# Mutations in a minibinder against a BON domain-containing protein

The target is a BON domain-containing protein from the Terrabacteria group.

Target sequence, possibly a single domain: MVYQIRLKGHLGPQWTEWFGGLTITLEDNGDTLLTGPVVDQAALHGLLRKVRDLGLPLISAIRVKPP

Starting binder sequence: DEEEEEDEEELEELRELAEEKIEELERSPEASPRSAFRVFERLMRIARRILRRARRRGNRRIVRRVRPIRQYIFRRIDRFFRRLERRQ

Predicted starting complex, target first:
């Protein structure tokens, strides 16, 4: 399953390794988009914990269908 | 009470450790993104332990204070990354 997680604020490209396997996209509006596969709910909970540790506000977390 | 004092001491120790480790990163010409992530992971692991214990003990003051310390650590590590980008 692929998830899109939107955070308020920009993460520099150096944070890519922290999220291992997710793509970081910096949006013009000042948001950061994390996109990538999340294999199960335990992986999702671990990812959301990492997001919480950053301290950036979470705007949304949605599951998306691959194109 | 004694449990609340222990939680406050641990939180202060985390703050002091964060200052120390981040300053070591900033002083080191050999520091890398991997070094910074290792420091960040360690500090967040300690913060999570403090949060878990404070919740178990019902220490609401400590629970509220962990978040701003996490934000401080994030800002310091992110600032270190921006300095690395400028060095090249």
């Amino acid at each position: 399953m692929v998830y899109q997680i939107r955070l308020k604020g920009h993460l520099g490209p150096q944070w890519t390794e922290w999220f291992g396997g997710l793509t970081i996209t910096l949006e013009d509006n000042g948001d950061t988009l994390l996109t990538g596969p999340v294999v199960d709910q335990a992986a999702l909970h671990g990812l959301l914990r990492k997001v919480r540790d950053l301290g950036l506000p979470l705007i949304s977390a949605i599951r998306v269908k691959p194109p | 009470d004694e449990e609340e004092e222990e939680d406050e001491e641990e939180l202060e120790e985390l703050r002091e450790l964060a200052e120390e480790k981040i300053e070591e990163l900033e002083r080191s010409p050999e520091a890398s993104p991997r070094s910074a992530f290792r420091v960040f992971e360690r500090l967040m692991r300690i913060a999570r332990r403090i949060l878990r214990r404070a919740r178990r003990r019902g220490n609401r003051r400590i629970v509220r204070r962990v978040r701003p310390i996490r934000q401080y650590i994030f800002r310091r590590i992110d600032r270190f990354f921006r300095r690395l980008e400028r060095r090249q």

All structures and outcomes here are computed predictions, untested by experiment.

## Phe37 to Gln

Phe37, in binder helix 2, rests against target Trp15, Glu17 and Trp18. With Gln here, predicted binding probably persists about unchanged. Gln37 keeps the Glu17 and Trp18 contacts but leaves Trp15, and binder Arg34 loses its salt bridge to Glu17. An aromatic ring seems dispensable here, but the starting design remains the best so far.

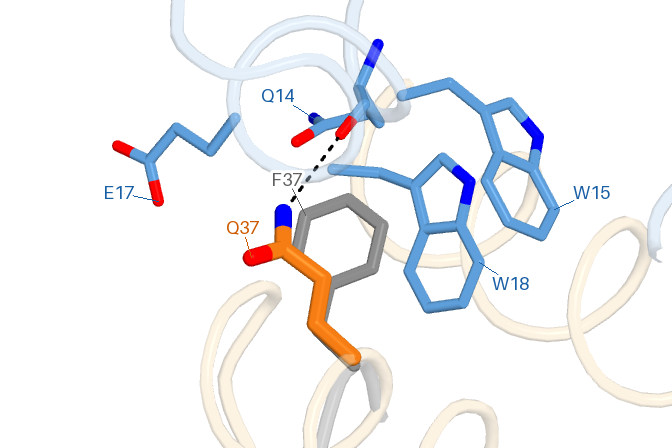
Phe37 to Gln, with the old side chain gray, the new one orange, and target Gln14, Trp15, Glu17 and Trp18 blue. The close-ups each come from a single predicted structure, whose polar contacts are dashed; the text follows the consensus of the predictions, so the two can differ.

## Phe74 to Ile

Phe74, in binder helix 3, contacts a hydrophobic patch of target Leu11, Trp15, Leu54 and Leu56. The prediction flags Ile for a possible affinity loss, and the mutation is dropped. This design cannot be placed reliably on the target. The shorter, β-branched side chain may be unable to span the patch.

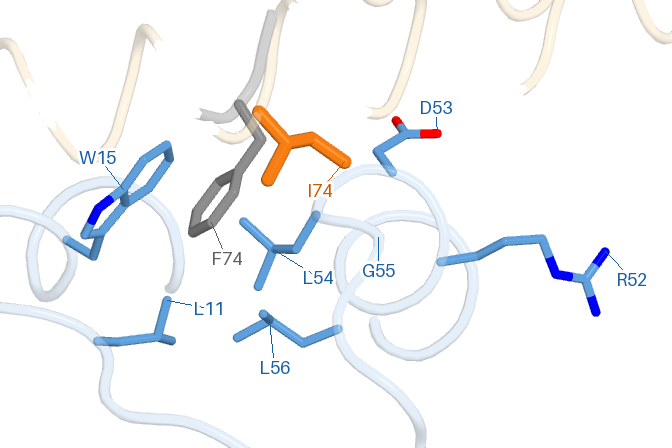
Phe74 to Ile, overlaid on the earlier design's pose, near target Leu11, Trp15, Leu54 and Leu56.

## Phe40 to Leu

Phe40, in binder helix 2, lies against target Trp15, Trp18 and Leu54. The computed verdict on Leu is strongly stabilizing for binding, making this the best design so far. Leu40 touches the same residues, so the contacts alone do not explain the gain. A smaller hydrophobic side chain may fit more comfortably beside the tryptophans.

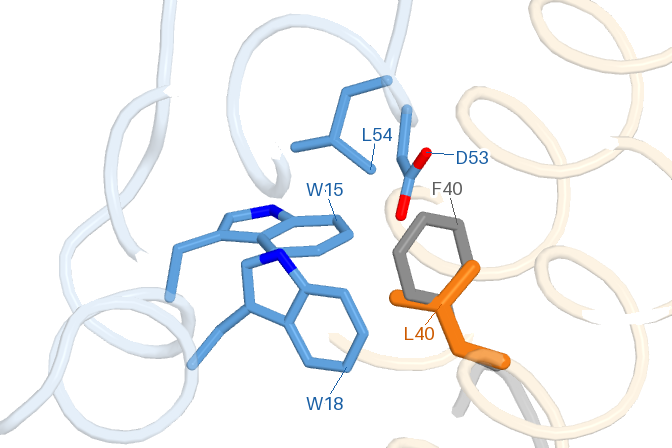
Phe40 to Leu, with target Trp15, Trp18, Asp53 and Leu54.

## Asp78 to Val

Asp78, in binder helix 3, hydrogen-bonds to target Trp15. The takeaway for Val is that predicted binding deteriorates sharply, so Asp stays. No dependable bound arrangement emerges. The valine side chain cannot accept a hydrogen bond, which may account for the loss.

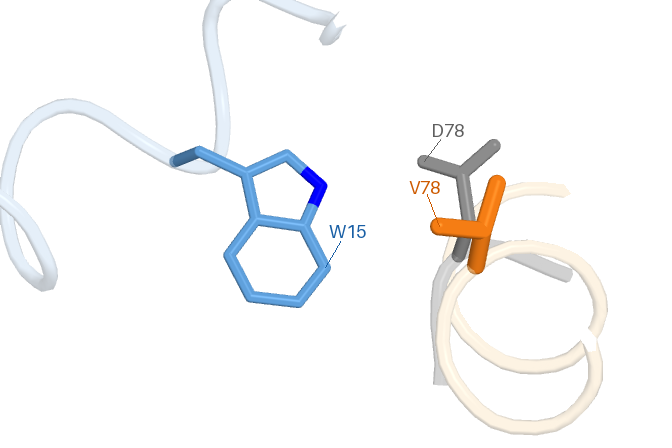
Asp78 to Val, beside target Trp15.

## Met44 to Arg

Met44, in binder helix 2, touches target Asp53. The Arg variant's predicted affinity decreases, and Met is retained. Arg44 adds a salt bridge to Asp53 and reaches target Trp18, while binder Gln71 gains a hydrogen bond to the target Gly55 backbone. However, binder Arg48 leaves target Arg49, and binder Arg70 approaches the like-charged target Arg52. Rearranging this arginine-rich region may cost more than the new bonds return.

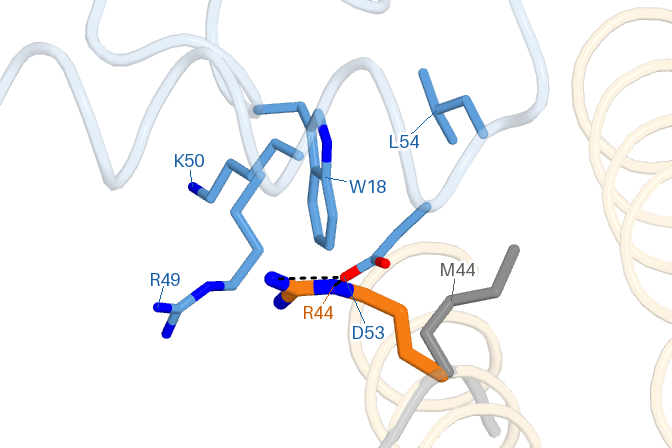
Met44 to Arg, with target Trp18, Arg49, Lys50, Asp53 and Leu54.

## Ile77 to Trp

Ile77, in binder helix 3, leans on target Trp15. For the Trp variant, modelled binding probably deteriorates greatly, and the design is set aside. Trp77 still meets Trp15, and binder Gln71 gains a hydrogen bond to the target Gly55 backbone, but binder Arg34 and Leu40 lose their links to target Glu17 and Leu54, respectively. The bulky indole may wedge helix 2 out of position.

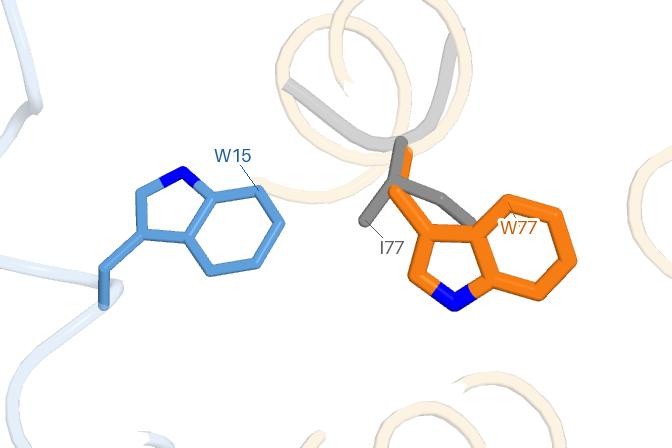
Ile77 to Trp, next to target Trp15.

## Arg70 to Tyr

Arg70, in binder helix 3, hydrogen-bonds to the backbone of target Arg52 and lies against target Asp53, forming a salt bridge. Tyr is flagged for a possible large loss of predicted affinity and is not kept. Tyr70 retains only the packing against Asp53, and binder Arg48 stops packing against target Arg49. A neutral ring apparently cannot replace the polar interactions of arginine.

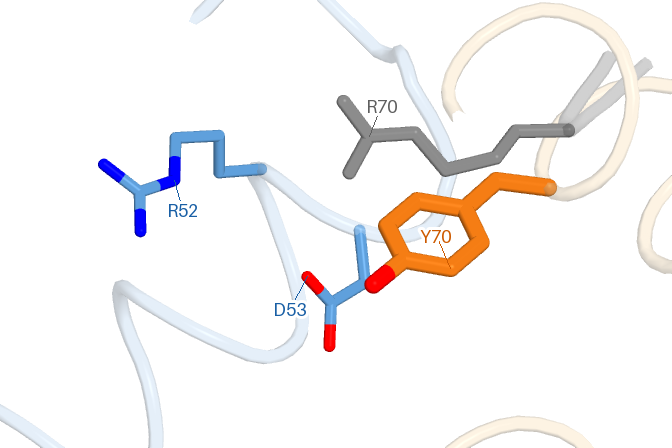
Arg70 to Tyr, with target Arg52 and Asp53.

## Phe74 to Trp

This mutation enlarges the binder ring that covers target Leu11, Trp15, Leu54 and Leu56. The computed verdict is destabilizing for binding, so Phe stays. Trp74 keeps those partners and hydrogen-bonds to the Leu54 backbone, while binder Arg67 and Gln71 bond to the target Gly55 backbone. In exchange, binder Leu40 leaves Leu54, binder Glu85 leaves target Gln14, and binder Arg70 loses its salt bridge. The extra bulk plausibly shifts the surrounding interface.

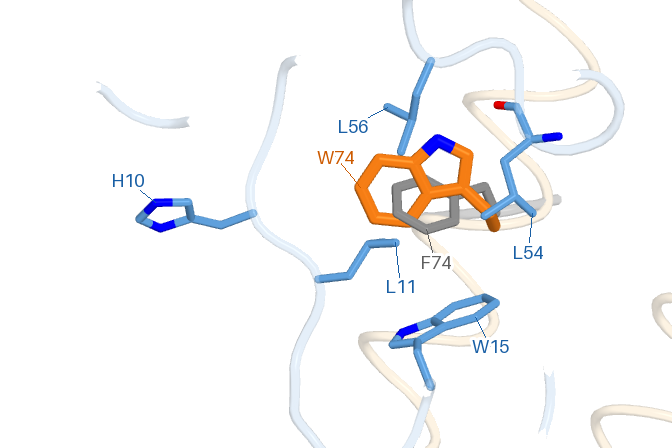
Phe74 to Trp, among target His10, Leu11, Trp15, Leu54 and Leu56.

## Asp78 to Pro

Proline replaces the binder carboxylate that hydrogen-bonds to target Trp15. The takeaway is that predicted binding deteriorates severely, and the mutation is discarded. The bound position is uncertain. Like valine, proline removes the side-chain acceptor, and it may also distort helix 3.

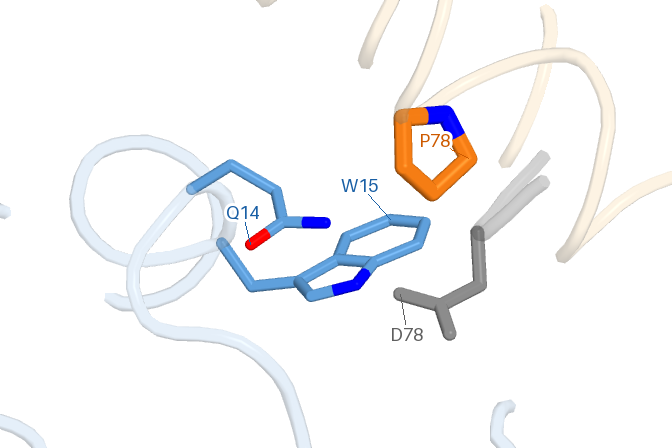
Asp78 to Pro, with target Gln14 and Trp15.

## Phe37 to Trp

Binder Phe37 contacts target Trp15, Glu17 and Trp18. The Trp variant's expected affinity decreases, leaving the best design so far unchanged. Trp37 loses Trp15, and binder Arg34 and Arg70 lose their salt bridges, although binder Arg48 gains packing against target Asp53. Gln37 gives up the same Trp15 contact and Arg34 bridge without penalty in the starting design, so bulk may be the problem here.

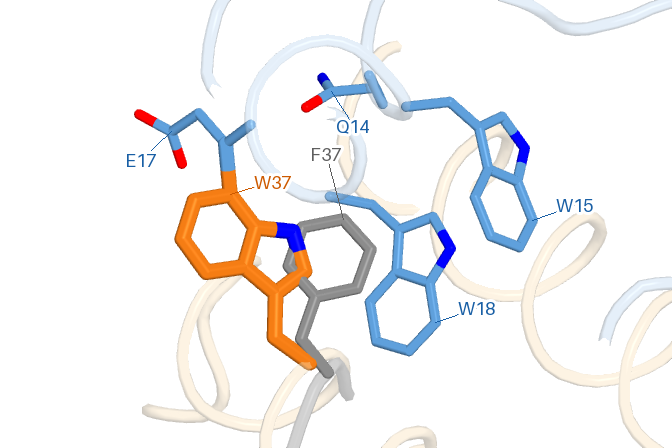
Phe37 to Trp, near target Gln14, Trp15, Glu17 and Trp18.

## Leu40 to Lys

Binder Leu40 nestles among target Trp15, Trp18 and Leu54. With Lys, modelled binding probably weakens greatly, so Leu is kept. The prediction yields no trustworthy placement on the target. Burying a charge among these nonpolar side chains is likely costly.

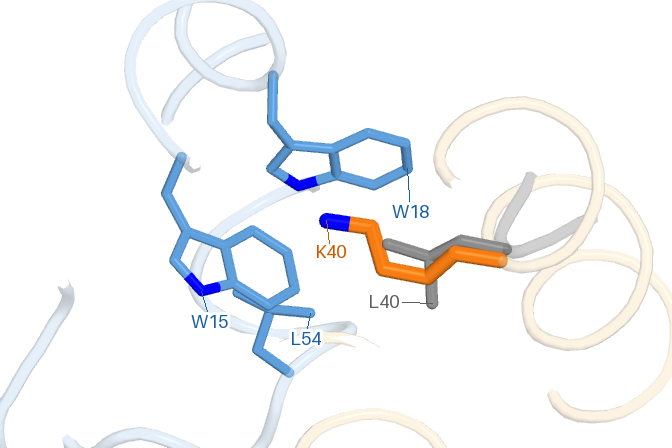
Leu40 to Lys, overlaid on the earlier design's pose, with target Trp15, Trp18 and Leu54.

## Phe81 to Leu

Phe81, in binder helix 3, sits against target Gln14 and Trp15. The prediction flags Leu for a possible affinity gain, and Leu81 joins Leu40 in the best design so far. Leu81 keeps both partners, while binder Asp78 gains a hydrogen bond to Gln14 and packing against Trp15. The smaller side chain may let Asp78 settle closer, outweighing the loss of binder Arg70's salt bridge and binder Glu85's contact with Gln14.

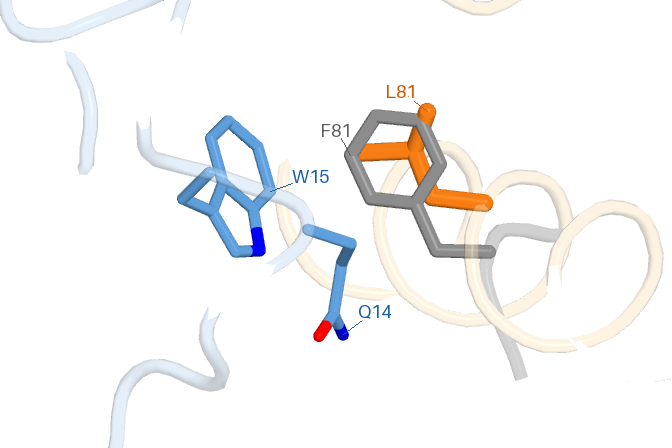
Phe81 to Leu, beside target Gln14 and Trp15.

## Arg34 to Lys

Arg34, in binder helix 2, forms a salt bridge with target Glu17. The computed verdict on Lys is roughly neutral for binding, and it is not adopted. Lys34 only grazes Glu17, and binder Phe74 loses touch with target Leu56. The salt bridge appears to contribute little.

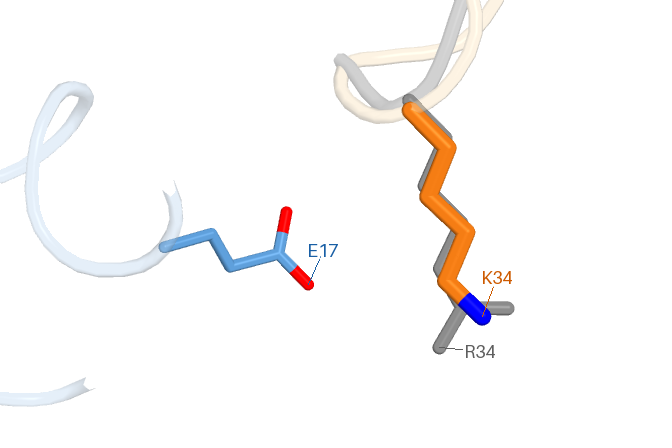
Arg34 to Lys, with target Glu17.

## Phe74 to Leu

Binder Phe74 spans target Leu11, Trp15, Leu54 and Leu56. For Leu, the takeaway is that predicted binding deteriorates, so Phe remains. Leu74 keeps the other partners but no longer reaches Leu11. Together with the Ile and Trp designs, this suggests that phenylalanine matches the size of the patch.

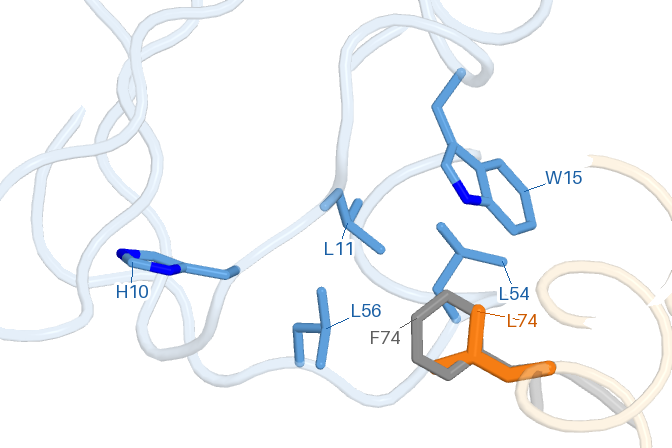
Phe74 to Leu, among target His10, Leu11, Trp15, Leu54 and Leu56.

## Gln71 to Arg

Gln71, in binder helix 3, has no persistent target contact in the best design so far. The Arg variant's predicted affinity is about maintained, and Gln stays. Arg71 also finds no lasting partner, which may explain the tolerance. Binder Phe74 loses its contact with target Leu56 at no evident cost.

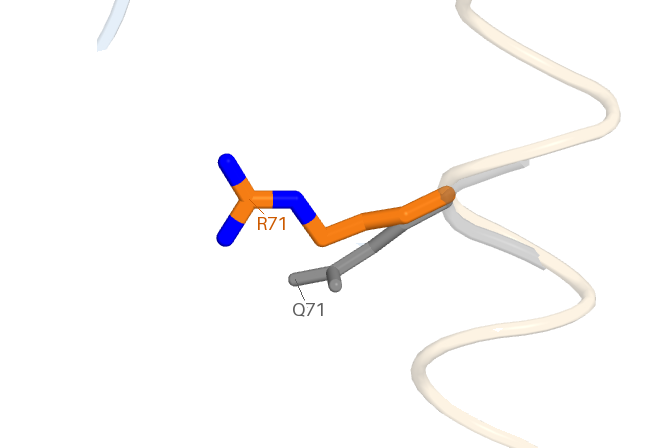
Gln71 to Arg, with no target residue near enough to draw.

## Glu23 to Asp

Glu23, in binder helix 1, does not consistently touch the target. With Asp, modelled binding probably persists unchanged, and the mutation is not carried forward. Asp23 is likewise unengaged and preserves the charge, so the interface presumably changes little.

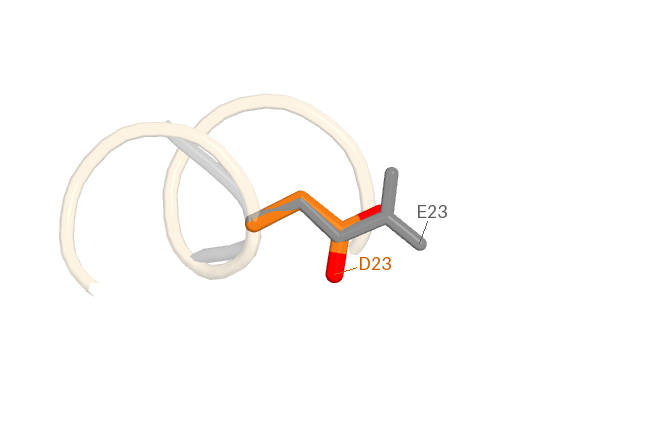
Glu23 to Asp, with no target residue within drawing range.

## Met44 to Leu

Binder Met44 rests on target Asp53. Leu is flagged for a possible loss of predicted affinity and is dropped. Leu44 keeps Asp53 and adds target Trp18, while binder Glu41 loses a salt bridge to target Arg49. Arg44 also reaches Trp18, so both replacements may crowd a space that slender, flexible methionine fits.

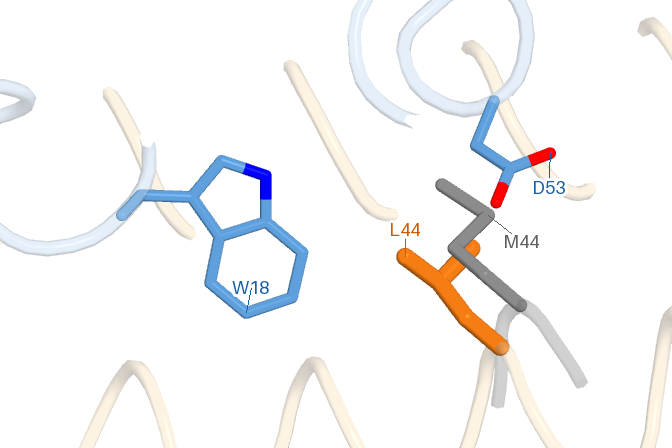
Met44 to Leu, with target Trp18 and Asp53.

## Leu81 to Ala

Binder Leu81 contacts target Gln14 and Trp15. The Ala variant's predicted affinity decreases steeply, so Leu is retained. Ala81 reaches only Gln14, and binder Leu40 parts from target Leu54. A methyl group is probably too small to cover Trp15.

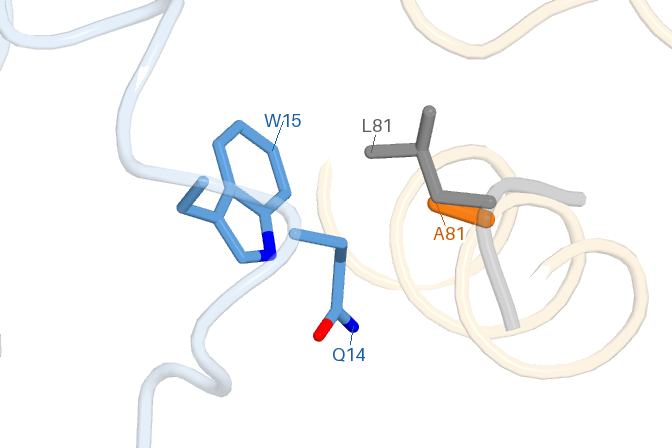
Leu81 to Ala, beside target Gln14 and Trp15.

## The design with Phe40 to Leu and Phe81 to Leu

The best design overall carries these two mutations. Its interface is confidently modelled, and it is predicted to bind far better than the starting design.

Final binder sequence: DEEEEEDEEELEELRELAEEKIEELERSPEASPRSAFRVLERLMRIARRILRRARRRGNRRIVRRVRPIRQYIFRRIDRFLRRLERRQ

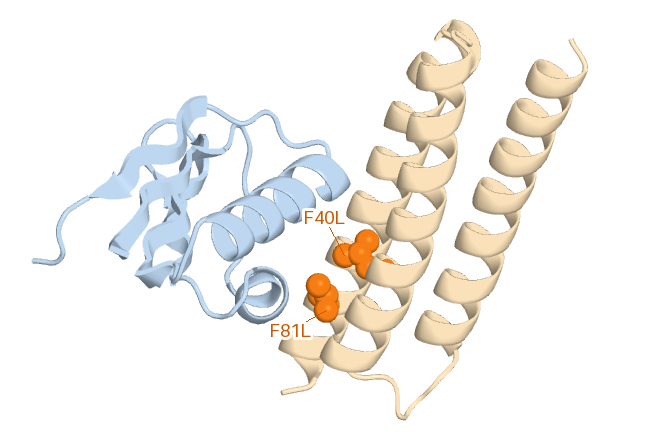
The whole final complex, with the target pale blue, the binder pale orange, and the Leu40 and Leu81 side chains as orange spheres.

The predictions favor a closely fitted hydrophobic face, on binder helices 2 and 3, around target Trp15 and the nearby Leu11, Trp18 and Leu54. On the binder, they prefer leucine at 40 and 81, phenylalanine at 74, isoleucine at 77 and methionine at 44. They also favor Asp78, which hydrogen-bonds to target Gln14 and Trp15, and Arg70, which bonds to the target Arg52 backbone even without its salt bridge. Binder positions 23, 34 and 71 tolerate the mutations tried, and 37 accepts glutamine in the starting design.

The predictions disfavor tryptophan at binder positions 37, 74 and 77, lysine at 40, smaller aliphatic residues at 74, alanine at 81, and removal of the hydrogen bonds at 70 or 78. Added contacts appear to be worth little when they disturb the fit of their neighbours.